# Binder substitutions against dynein light chain roadblock

The binder covers a largely hydrophobic stretch of helix, a neighbouring strand and nearby polar loops on dynein light chain roadblock from Schizophora flies. The target sequence may be just one domain of the protein. All structures and binding effects here are computed, and none is measured.

Target: MNRILEKVIHQNGTIVDRILSEHTIGYVVSDNTANAVAETSFDNTSAQAILKHLHGLLVSTCQSVVRDIDPSNKLCFMRLGTRKFEYLVAPEEYFTITVVQ

Starting 70-residue minibinder: ERVASFRPANSRSPGFSFTIGPMSPEAQEAAIRDGLATPRDVRKALRILRVARRLFGDEVRLSVRTERPR

Computed backbone of the complex, before any changes:
Amino acid sequence: MNRILEKVIHQNGTIVDRILSEHTIGYVVSDNTANAVAETSFDNTSAQAILKHLHGLLVSTCQSVVRDIDPSNKLCFMRLGTRKFEYLVAPEEYFTITVVQ
Amino acid sequence: ERVASFRPANSRSPGFSFTIGPMSPEAQEAAIRDGLATPRDVRKALRILRVARRLFGDEVRLSVRTERPR
């Protein structure tokens, strides 16, 4: 079991129910230092797209905006709903975790 | 779907949150602006929505939550 994913899920209570649901499609864990996929249930192409677009661009933009609004705060959770999927994103210090539902 | 705009007091509270949804750009700006946020903060939040729409399509809804580091 991925203890990093379990920890993030536990810290975000309501996400635990969604991640344990039968509607979870997959997940990606990226290493923030290496800027690389650390663990995923997806194929490499899908995981790299999530790393590049979701973790690399959207999350980075959101972190920058949060810092500009109030530098005493940090982004701890982001939920992105689209027509097809819902992306639950938890950036941590060393890893960034996305669950897709 | 209406943008659930907010502006928590900029206190030393543990954090803030906001939600940006699928509305016209004009309606989004007006709703966020009237939601007690500063115009600068509203413009910054709308940047996130623009990036999300470019990457994932026009019908995106984004919720953001922050916390104060320990």
């Amino acid at each position: 079991m991925n203890r990093i994913l379990e920890k993030v899920i536990h810290q975000n209570g309501t996400i635990v129910d969604r991640i344990l649901s039968e509607h979870t499609i997959g997940y990606v864990v990226s290493d923030n230092t290496a800027n690389a996929v650390a663990e995923t249930s997806f194929d490499n192409t899908s995981a790299q797209a999530i790393l590049k677009h979701l973790h690399g661009l959207l999350v980075s933009t959101c972190q920058s905006v949060v810092r500009d609004i109030d530098p005493s705060n940090k982004l701890c959770f982001m939920r992105l709903g689209t027509r097809k999927f819902e992306y639950l994103v938890a950036p941590e210090e060393y890893f960034t975790i996305t669950v897709v539902q | 779907e209406r943008v659930a705009s907010f502006r928590p007091a900029n206190s030393r509270s543990p954090g803030f949150s906001f939600t940006i949804g699928p509305m016209s750009p004009e309606a989004q700006e007006a709703a966020i602006r009237d939601g007690l946020a500063t115009p600068r903060d509203v413009r910054k939040a709308l940047r996130i929505l623009r990036v999300a729409r470019r990457l994932f399509g026009d019908e995106v809804r984004l919720s953001v939550r922050t916390e104060r580091p320990r």

The binder lays its second helix against the target helix and pairs its third strand with the target strand. Every substitution is in the binder, and each mutant is built from and compared with the best design so far, initially the starting design.

## p.Gly15Asn/p.Asp41Arg/p.Lys44Phe/p.Val51Asn

Loop residue Gly15 grazes target Asn73. On the binder helix, Asp41 touches target Ile69, Lys44 meets Val65 and forms a salt bridge with Asp68, and Val51 contacts Leu57 and Leu58. If only improved binders are worth making, does this mutant qualify?

Prediction: It does not; binding goes down.

Asn15 has no lasting contact, Arg41 keeps target Ile69, and Phe44 reaches Cys62, Val65, Val66 and Ile69. Asn51 retains only Leu57. Losing the salt bridge and placing an amide beside leucines may outweigh the added packing.

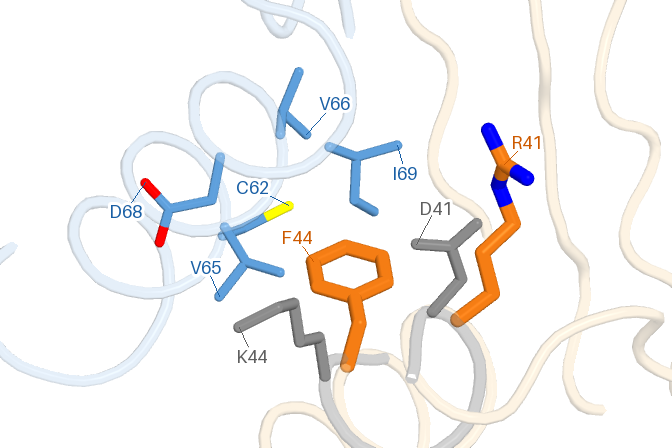
Binder p.Lys44Phe and p.Asp41Arg, old side chains gray and new orange, with target Cys62, Val65, Val66, Asp68 and Ile69 in blue. Each close-up shows one of several predicted models, with close polar atoms joined by dashes; the text goes by what most predictions agree on, which may be fewer bonds.

## p.Lys44His/p.Val51Ala/p.Ser63Gly/p.Arg65Leu

Lys44 pairs with target Asp68, and Val51 touches Leu57 and Leu58. On the binder strand, Ser63 makes a backbone hydrogen bond with target Arg79, as Arg65 does with Cys76 and Phe77. Tighter, looser or the same?

Prediction: Much looser.

No reliable binding arrangement emerges. Alanine offers less hydrophobic surface and glycine tends to loosen strands, but neither can be singled out.

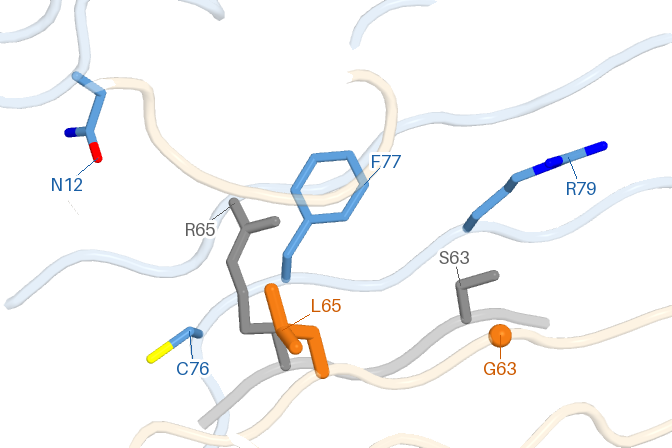
Binder p.Arg65Leu and p.Ser63Gly with target Asn12, Cys76, Phe77 and Arg79.

## p.Thr66Asp

Strand residue Thr66 rests against target Val66, Asn73 and Lys74, hydrogen-bonding to Asn73. Which way does binding move?

Prediction: Sharply downward.

The binder cannot be placed with confidence. Aspartate suits strands poorly, and its charge is probably costly beside the target's valine.

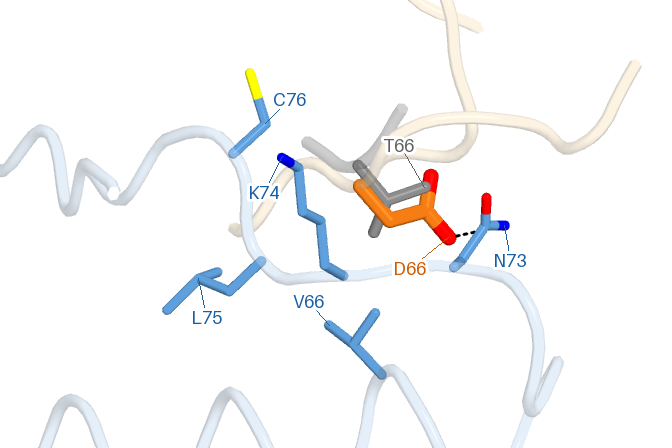
Binder p.Thr66Asp with target Val66 and Asn73 through Cys76.

## p.Phe16Ile/p.Asp41Gln/p.Glu59Ile/p.Val60Leu

Phe16, on the binder's second strand, contacts target Val66, Ile69 and Asn73, and Asp41 also meets Ile69. In a binder loop, Glu59 forms a salt bridge with target Arg83, and Val60 touches Leu80. Would you expect this mutant to destabilise the complex?

Prediction: Yes, severely.

The modelled placement is unreliable. Removing an aromatic ring and a charge pair could both contribute.

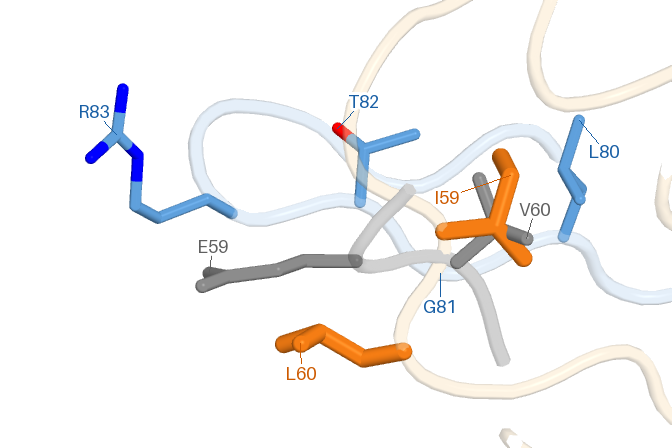
Binder p.Val60Leu and p.Glu59Ile with target Leu80 through Arg83.

## p.Pro39Ala/p.Lys44Leu/p.Glu59Asp/p.Ser63Asp

Helix residue Pro39 has no stable contact. Lys44 and Glu59 form salt bridges with target Asp68 and Arg83 respectively, while Ser63 bonds to Arg79 through the backbone. Does this mutant bind more weakly or more strongly?

Prediction: More strongly, most likely. It becomes the best design so far, and all four substitutions carry forward.

Asp63 adds a salt bridge to target Arg79, and Leu44 lies against Val65, Asp68 and Ile69. Ala39 still lacks a partner, and Asp59 only brushes the target. The new charge pair and hydrophobic packing plausibly outweigh the lost bridges, though this mutant cannot apportion credit.

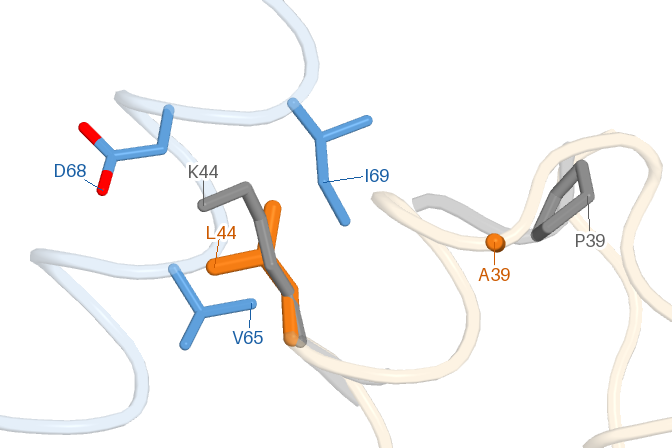
Binder p.Lys44Leu and p.Pro39Ala with target Val65, Asp68 and Ile69.

## p.Ala52Val

Ala52, on the binder helix, touches target Leu58. Might this mutant be expected to bind more poorly?

Prediction: No, it should bind better. Val52 carries forward in the new best design so far.

Valine contacts Leu80 on the target strand, probably filling hydrophobic space that alanine leaves open. Elsewhere, binder Arg40 gains a salt bridge with target Asp70, although binder Asp41 also nears that negative charge. Binder Phe16 loses its contacts with target Val66, Ile69 and Asn73.

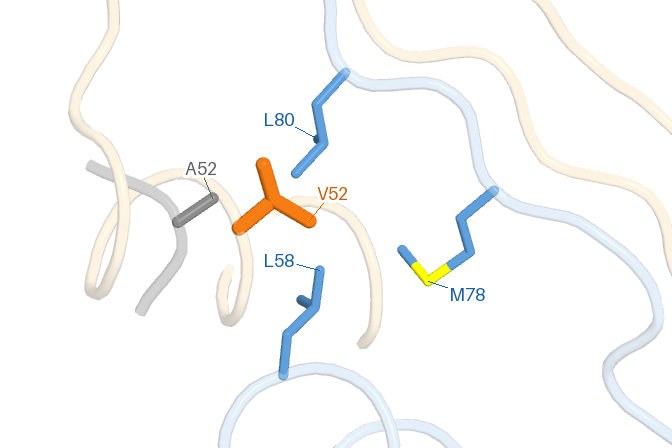
Binder p.Ala52Val with target Leu58, Met78 and Leu80.

## p.Asp59Tyr/p.Arg61Asp/p.Asp63Gln/p.Arg65Tyr

Asp59 skims target Gly81 and Arg83. Strand residues Arg61, Asp63 and Arg65 pair backbones with target Gly81, Arg79 and Cys76–Phe77, and Asp63 adds its salt bridge. Does this mutant earn a place on a shortlist of improvements?

Prediction: No; binding falls steeply.

The backbone bonds survive and Tyr59 meets target Thr82 and Arg83, but the binder shifts. Neutral Gln63 hydrogen-bonds to target Arg79 without pairing charges, and binder Arg40 leaves target Asp70. Both lost salt bridges may matter.

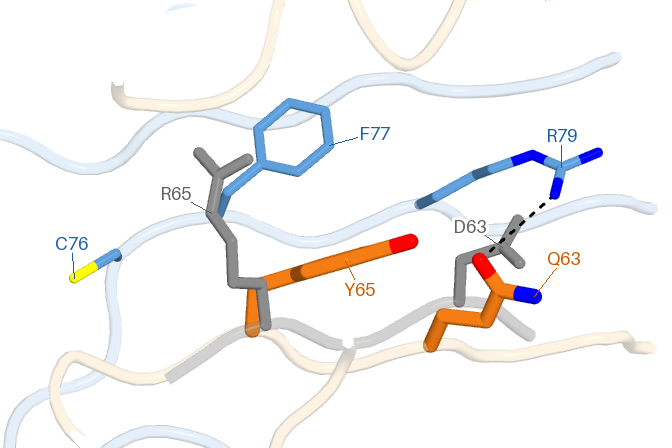
Binder p.Arg65Tyr and p.Asp63Gln with target Cys76, Phe77 and Arg79.

## p.Thr66Ser

Thr66 now hydrogen-bonds to target Asn73. What is your verdict: tighter, looser or unchanged?

Prediction: Far looser.

Serine keeps that bond and touches target Val66, yet the binder moves and its Arg40 loses target Asp70. Threonine's branched side chain may steady the strand in a way that neither serine nor aspartate can.

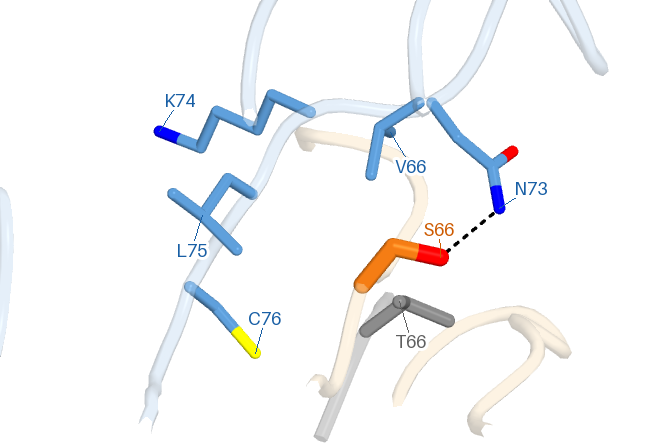
Binder p.Thr66Ser with target Val66 and Asn73 through Cys76.

## p.Leu44Phe/p.Val52Asn/p.Phe56Asn/p.Asp63Gly

On the binder helix, Leu44 covers target Val65, Val66 and Ile69, Val52 meets Leu80, and Phe56 contacts Leu54, Leu58 and Leu80. Asp63 pairs with target Arg79. In which direction does binding go?

Prediction: Steeply down.

No trustworthy complex is obtained. The asparagines put polar groups where leucines need covering, and glycine removes the charge pair, so several causes are plausible.

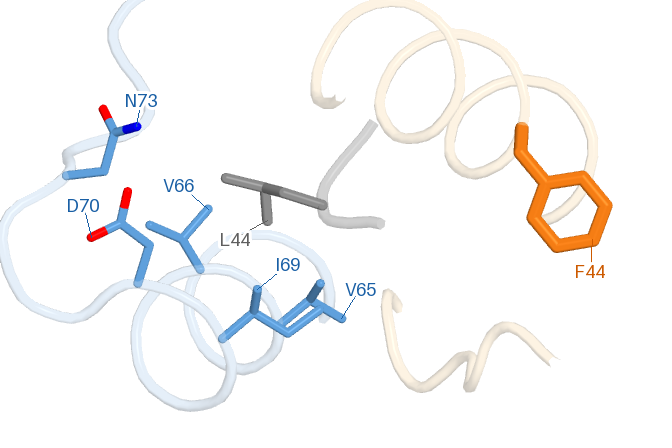
Binder p.Leu44Phe, with the mutant overlaid on the earlier design's pose, beside target Val65, Val66, Ile69, Asp70 and Asn73.

## p.Asp41Glu/p.Asp63Glu/p.Arg65Leu/p.Arg68Pro

Asp41 sits near the like-charged target Asp70, Asp63 pairs with Arg79, and Arg65 rests on Phe77. Binder loop residue Arg68 forms a salt bridge with target Asp70 and touches Ser72 and Asn73. Is the complex likely to be destabilised?

Prediction: Yes, greatly.

Glu41 has no steady partner, Leu65 keeps target Phe77, and Pro68 scarcely reaches the target. Glu63 retains only its backbone bond, suggesting that reach matters as well as charge. Target Asp70 also loses binder Arg40 and Arg68, which probably adds to the cost.

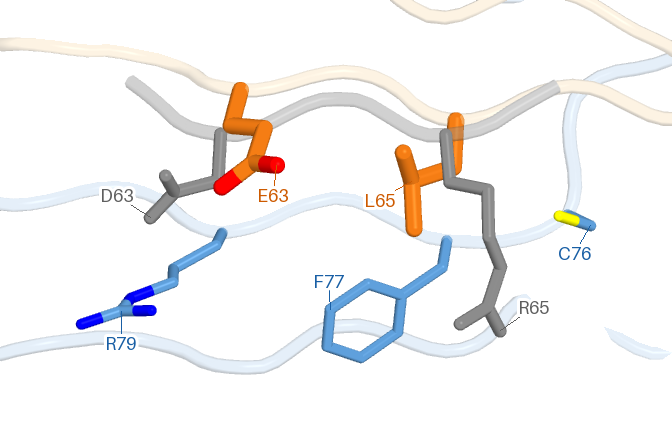
Binder p.Arg65Leu and p.Asp63Glu with target Cys76, Phe77 and Arg79.

## p.Ile48Val

Helix residue Ile48 sits against target Cys62. Is this mutant weaker or stronger than the best design so far?

Prediction: Weaker, most likely.

Valine only grazes target Thr61 and Val65. The binder shifts, bringing its Phe16 onto the target helix and breaking the bridge from its Arg40 to target Asp70. The shorter side chain probably underfills this spot.

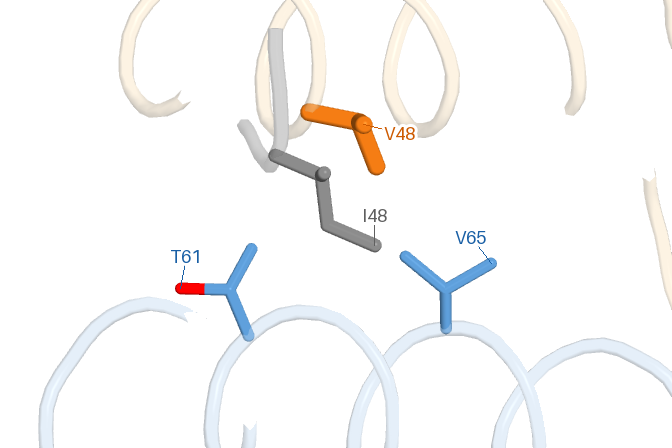
Binder p.Ile48Val, with the old binder overlaid on the new pose, beside target Thr61 and Val65.

## p.Arg65Leu

Arg65 makes backbone bonds with target Cys76 and Phe77 and lies against Phe77. Should poorer binding be expected?

Prediction: Yes, poorer binding is expected.

Leucine preserves these contacts, so they do not explain the result. The binder does shift, separating its Arg40 from target Asp70.

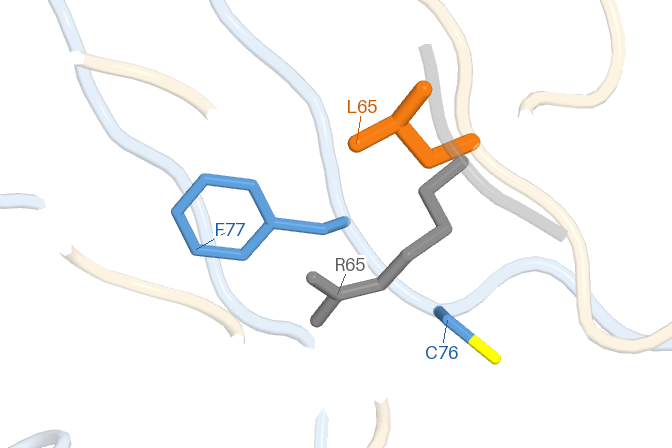
Binder p.Arg65Leu with target Cys76 and Phe77.

## p.Pro8Met/p.Leu62Val/p.Thr66Ser/p.Glu67Val

Loop residue Pro8 has no lasting contact. On the binder strand, Leu62 brushes target Met78 through Leu80, Thr66 bonds to Asn73, and Glu67 bonds to Asn73 and Lys74 while touching Cys76. With a budget only for improvements, would you make this mutant?

Prediction: No; binding goes down.

Met8 reaches target Ile69, Val62 meets Leu80, and Ser66 keeps Asn73. Val67 loses its bond to Asn73, and binder Arg40 loses target Asp70. The decline is milder than with p.Thr66Ser alone, so the other substitutions may partly compensate.

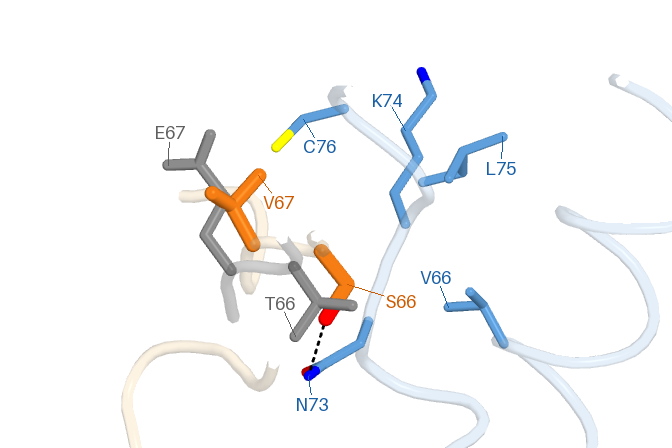
Binder p.Glu67Val and p.Thr66Ser with target Val66 and Asn73 through Cys76.

## p.Pro8Met

Pro8 makes no steady contact with the target. Tighter, looser or the same with this substitution alone?

Prediction: Much looser.

Met8 finds no stable partner here, and binder Arg40 trades target Asp70 for the backbone of Asp68. Proline may help shape the binder loop, although the milder result in combination suggests that context matters.

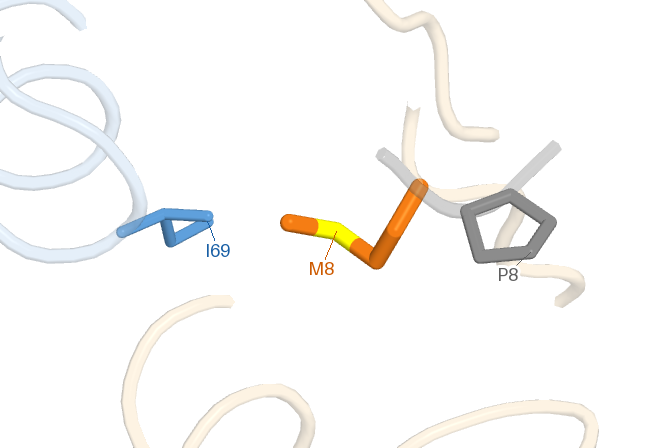
Binder p.Pro8Met, with the old binder overlaid on the new pose, beside target Ile69.

## p.Gly15Ser

Gly15 now has no persistent target contact. Which way does binding move?

Prediction: Downward.

Serine has none either, and the contacts offer no clear explanation. Glycine may allow a loop shape that serine and asparagine adopt less easily.

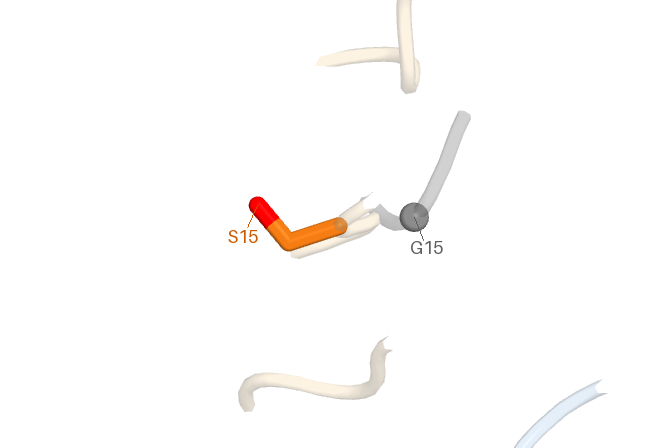
Binder p.Gly15Ser, with no target residue close enough to be drawn.

## p.Asp63Ser

Asp63 holds target Arg79 through a backbone bond, packing and a salt bridge. Would restoring the original serine destabilise the complex?

Prediction: Yes, severely.

The binder no longer has a dependable placement. The starting design manages with serine, so this version has probably come to rely on the charge pair.

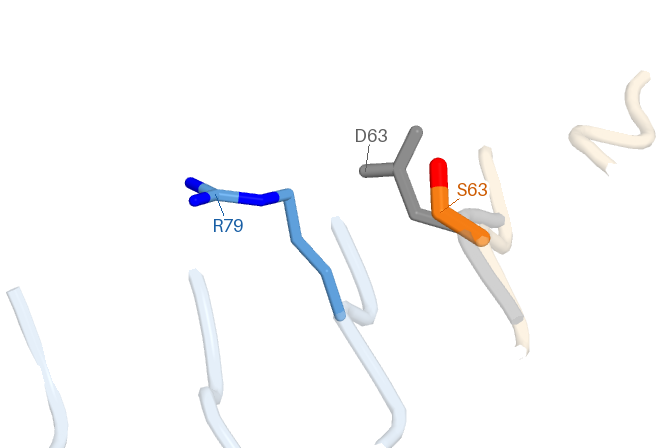
Binder p.Asp63Ser with target Arg79.

## p.Arg47Met

Helix residue Arg47 lies across target Val65 and Ile69. Does this mutant bind more weakly or more strongly?

Prediction: Far more weakly.

Methionine touches the same residues, so packing does not account for the drop. Arginine's positive charge may be useful near target Asp68 and Asp70, though it forms no salt bridge.

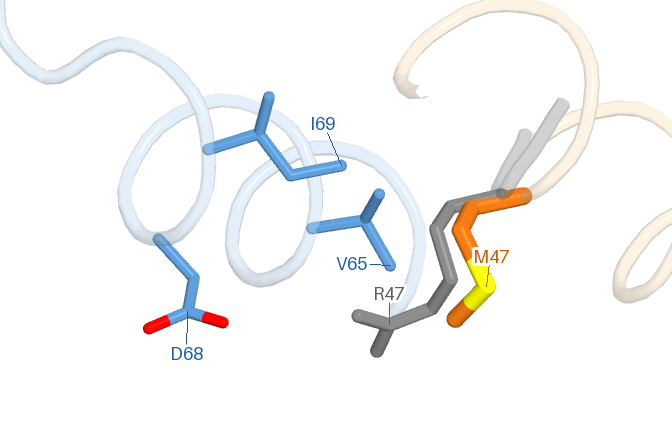
Binder p.Arg47Met with target Val65, Asp68 and Ile69.

## p.Leu44Met/p.Phe56Asp/p.Asp59Gly/p.Glu67Val

Leu44 covers target Val65, Val66 and Ile69, and Phe56 covers Leu54, Leu58 and Leu80. Asp59 skims target Gly81 and Arg83, while Glu67 engages Asn73, Lys74 and Cys76. Might this mutant bind more poorly?

Prediction: Yes, much poorer binding is expected.

Its position on the target is uncertain. A charged Asp56 among the target's leucines is a likely culprit, but it is not tested alone.

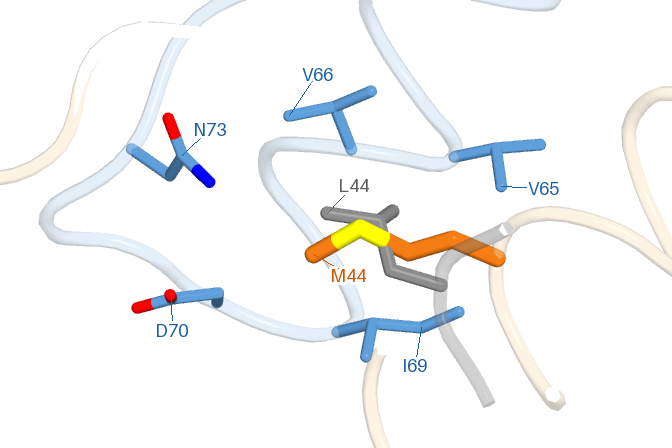
Binder p.Leu44Met with target Val65, Val66, Ile69, Asp70 and Asn73.

## p.Leu44His/p.Val51Met/p.Leu62Thr/p.Thr66Asp

Leu44 contacts target Val65, Val66 and Ile69, and Val51 now meets Thr61 and Cys62. Leu62 lightly touches target Met78 through Leu80, and Thr66 bonds to Asn73. Does this mutant qualify as an improvement?

Prediction: It does not; binding drops sharply.

No credible arrangement is found. Asp66 fares badly alone in the starting design and may do so here, while His44 brings polarity to a hydrophobic patch.

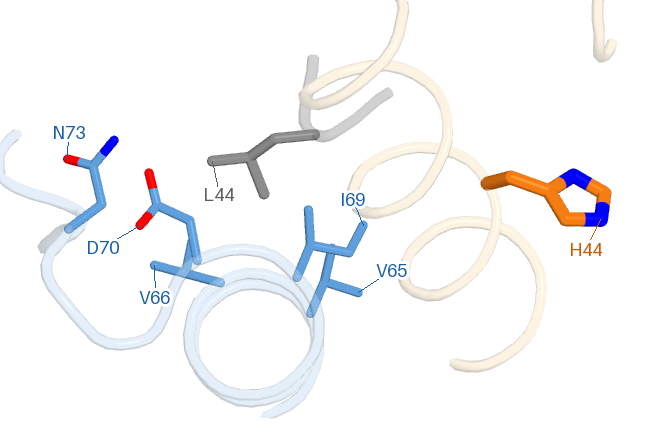
Binder p.Leu44His, with the mutant overlaid on the earlier design's pose, beside target Val65, Val66, Ile69, Asp70 and Asn73.

## What this target wants from a binder

The best design overall is p.Pro39Ala/p.Lys44Leu/p.Ala52Val/p.Glu59Asp/p.Ser63Asp. It is predicted to bind far better than the starting design, with a confidently modelled interface.

Final binder: ERVASFRPANSRSPGFSFTIGPMSPEAQEAAIRDGLATARDVRLALRILRVVRRLFGDDVRLDVRTERPR

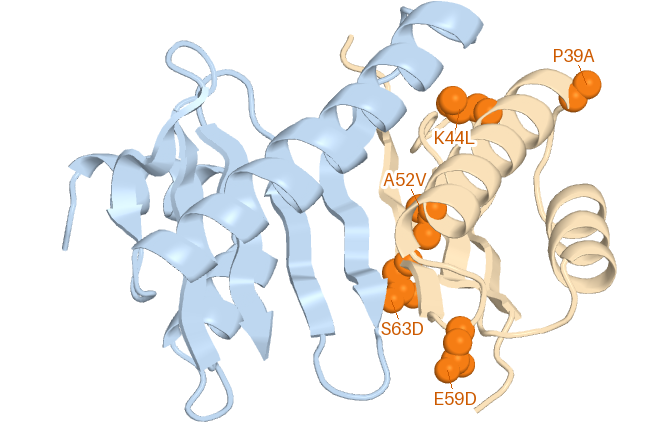
The final complex, target pale blue and binder pale orange, with side chains that differ from the start as orange spheres.

The predictions favor a hydrophobic face on the binder helix. Leu44 covers target Val65, Val66 and Ile69, Ile48 and Val51 meet Cys62, and Val52, Leu55 and Phe56 cover the target's leucine patch. Single substitutions support valine over alanine at 52 and isoleucine over valine at 48; evidence for the other positions is less direct.

They also favor a binder strand paired with the target backbone through positions 61, 63, 65 and 67, with aspartate at 63 facing target Arg79 and threonine at 66 bonding to Asn73. Binder Arg40 and Arg68 pair with target Asp70, and many mutants predicted to be weaker lose the Arg40 bridge.

The predictions argue against shrinking Ile48 or Thr66, removing the charge at 63, or exchanging Arg47 and Arg65 for hydrophobic residues. Polar groups on the hydrophobic face look risky, though they appear only in combinations. Binder Pro8 and Gly15 also seem best retained, even without steady target contacts.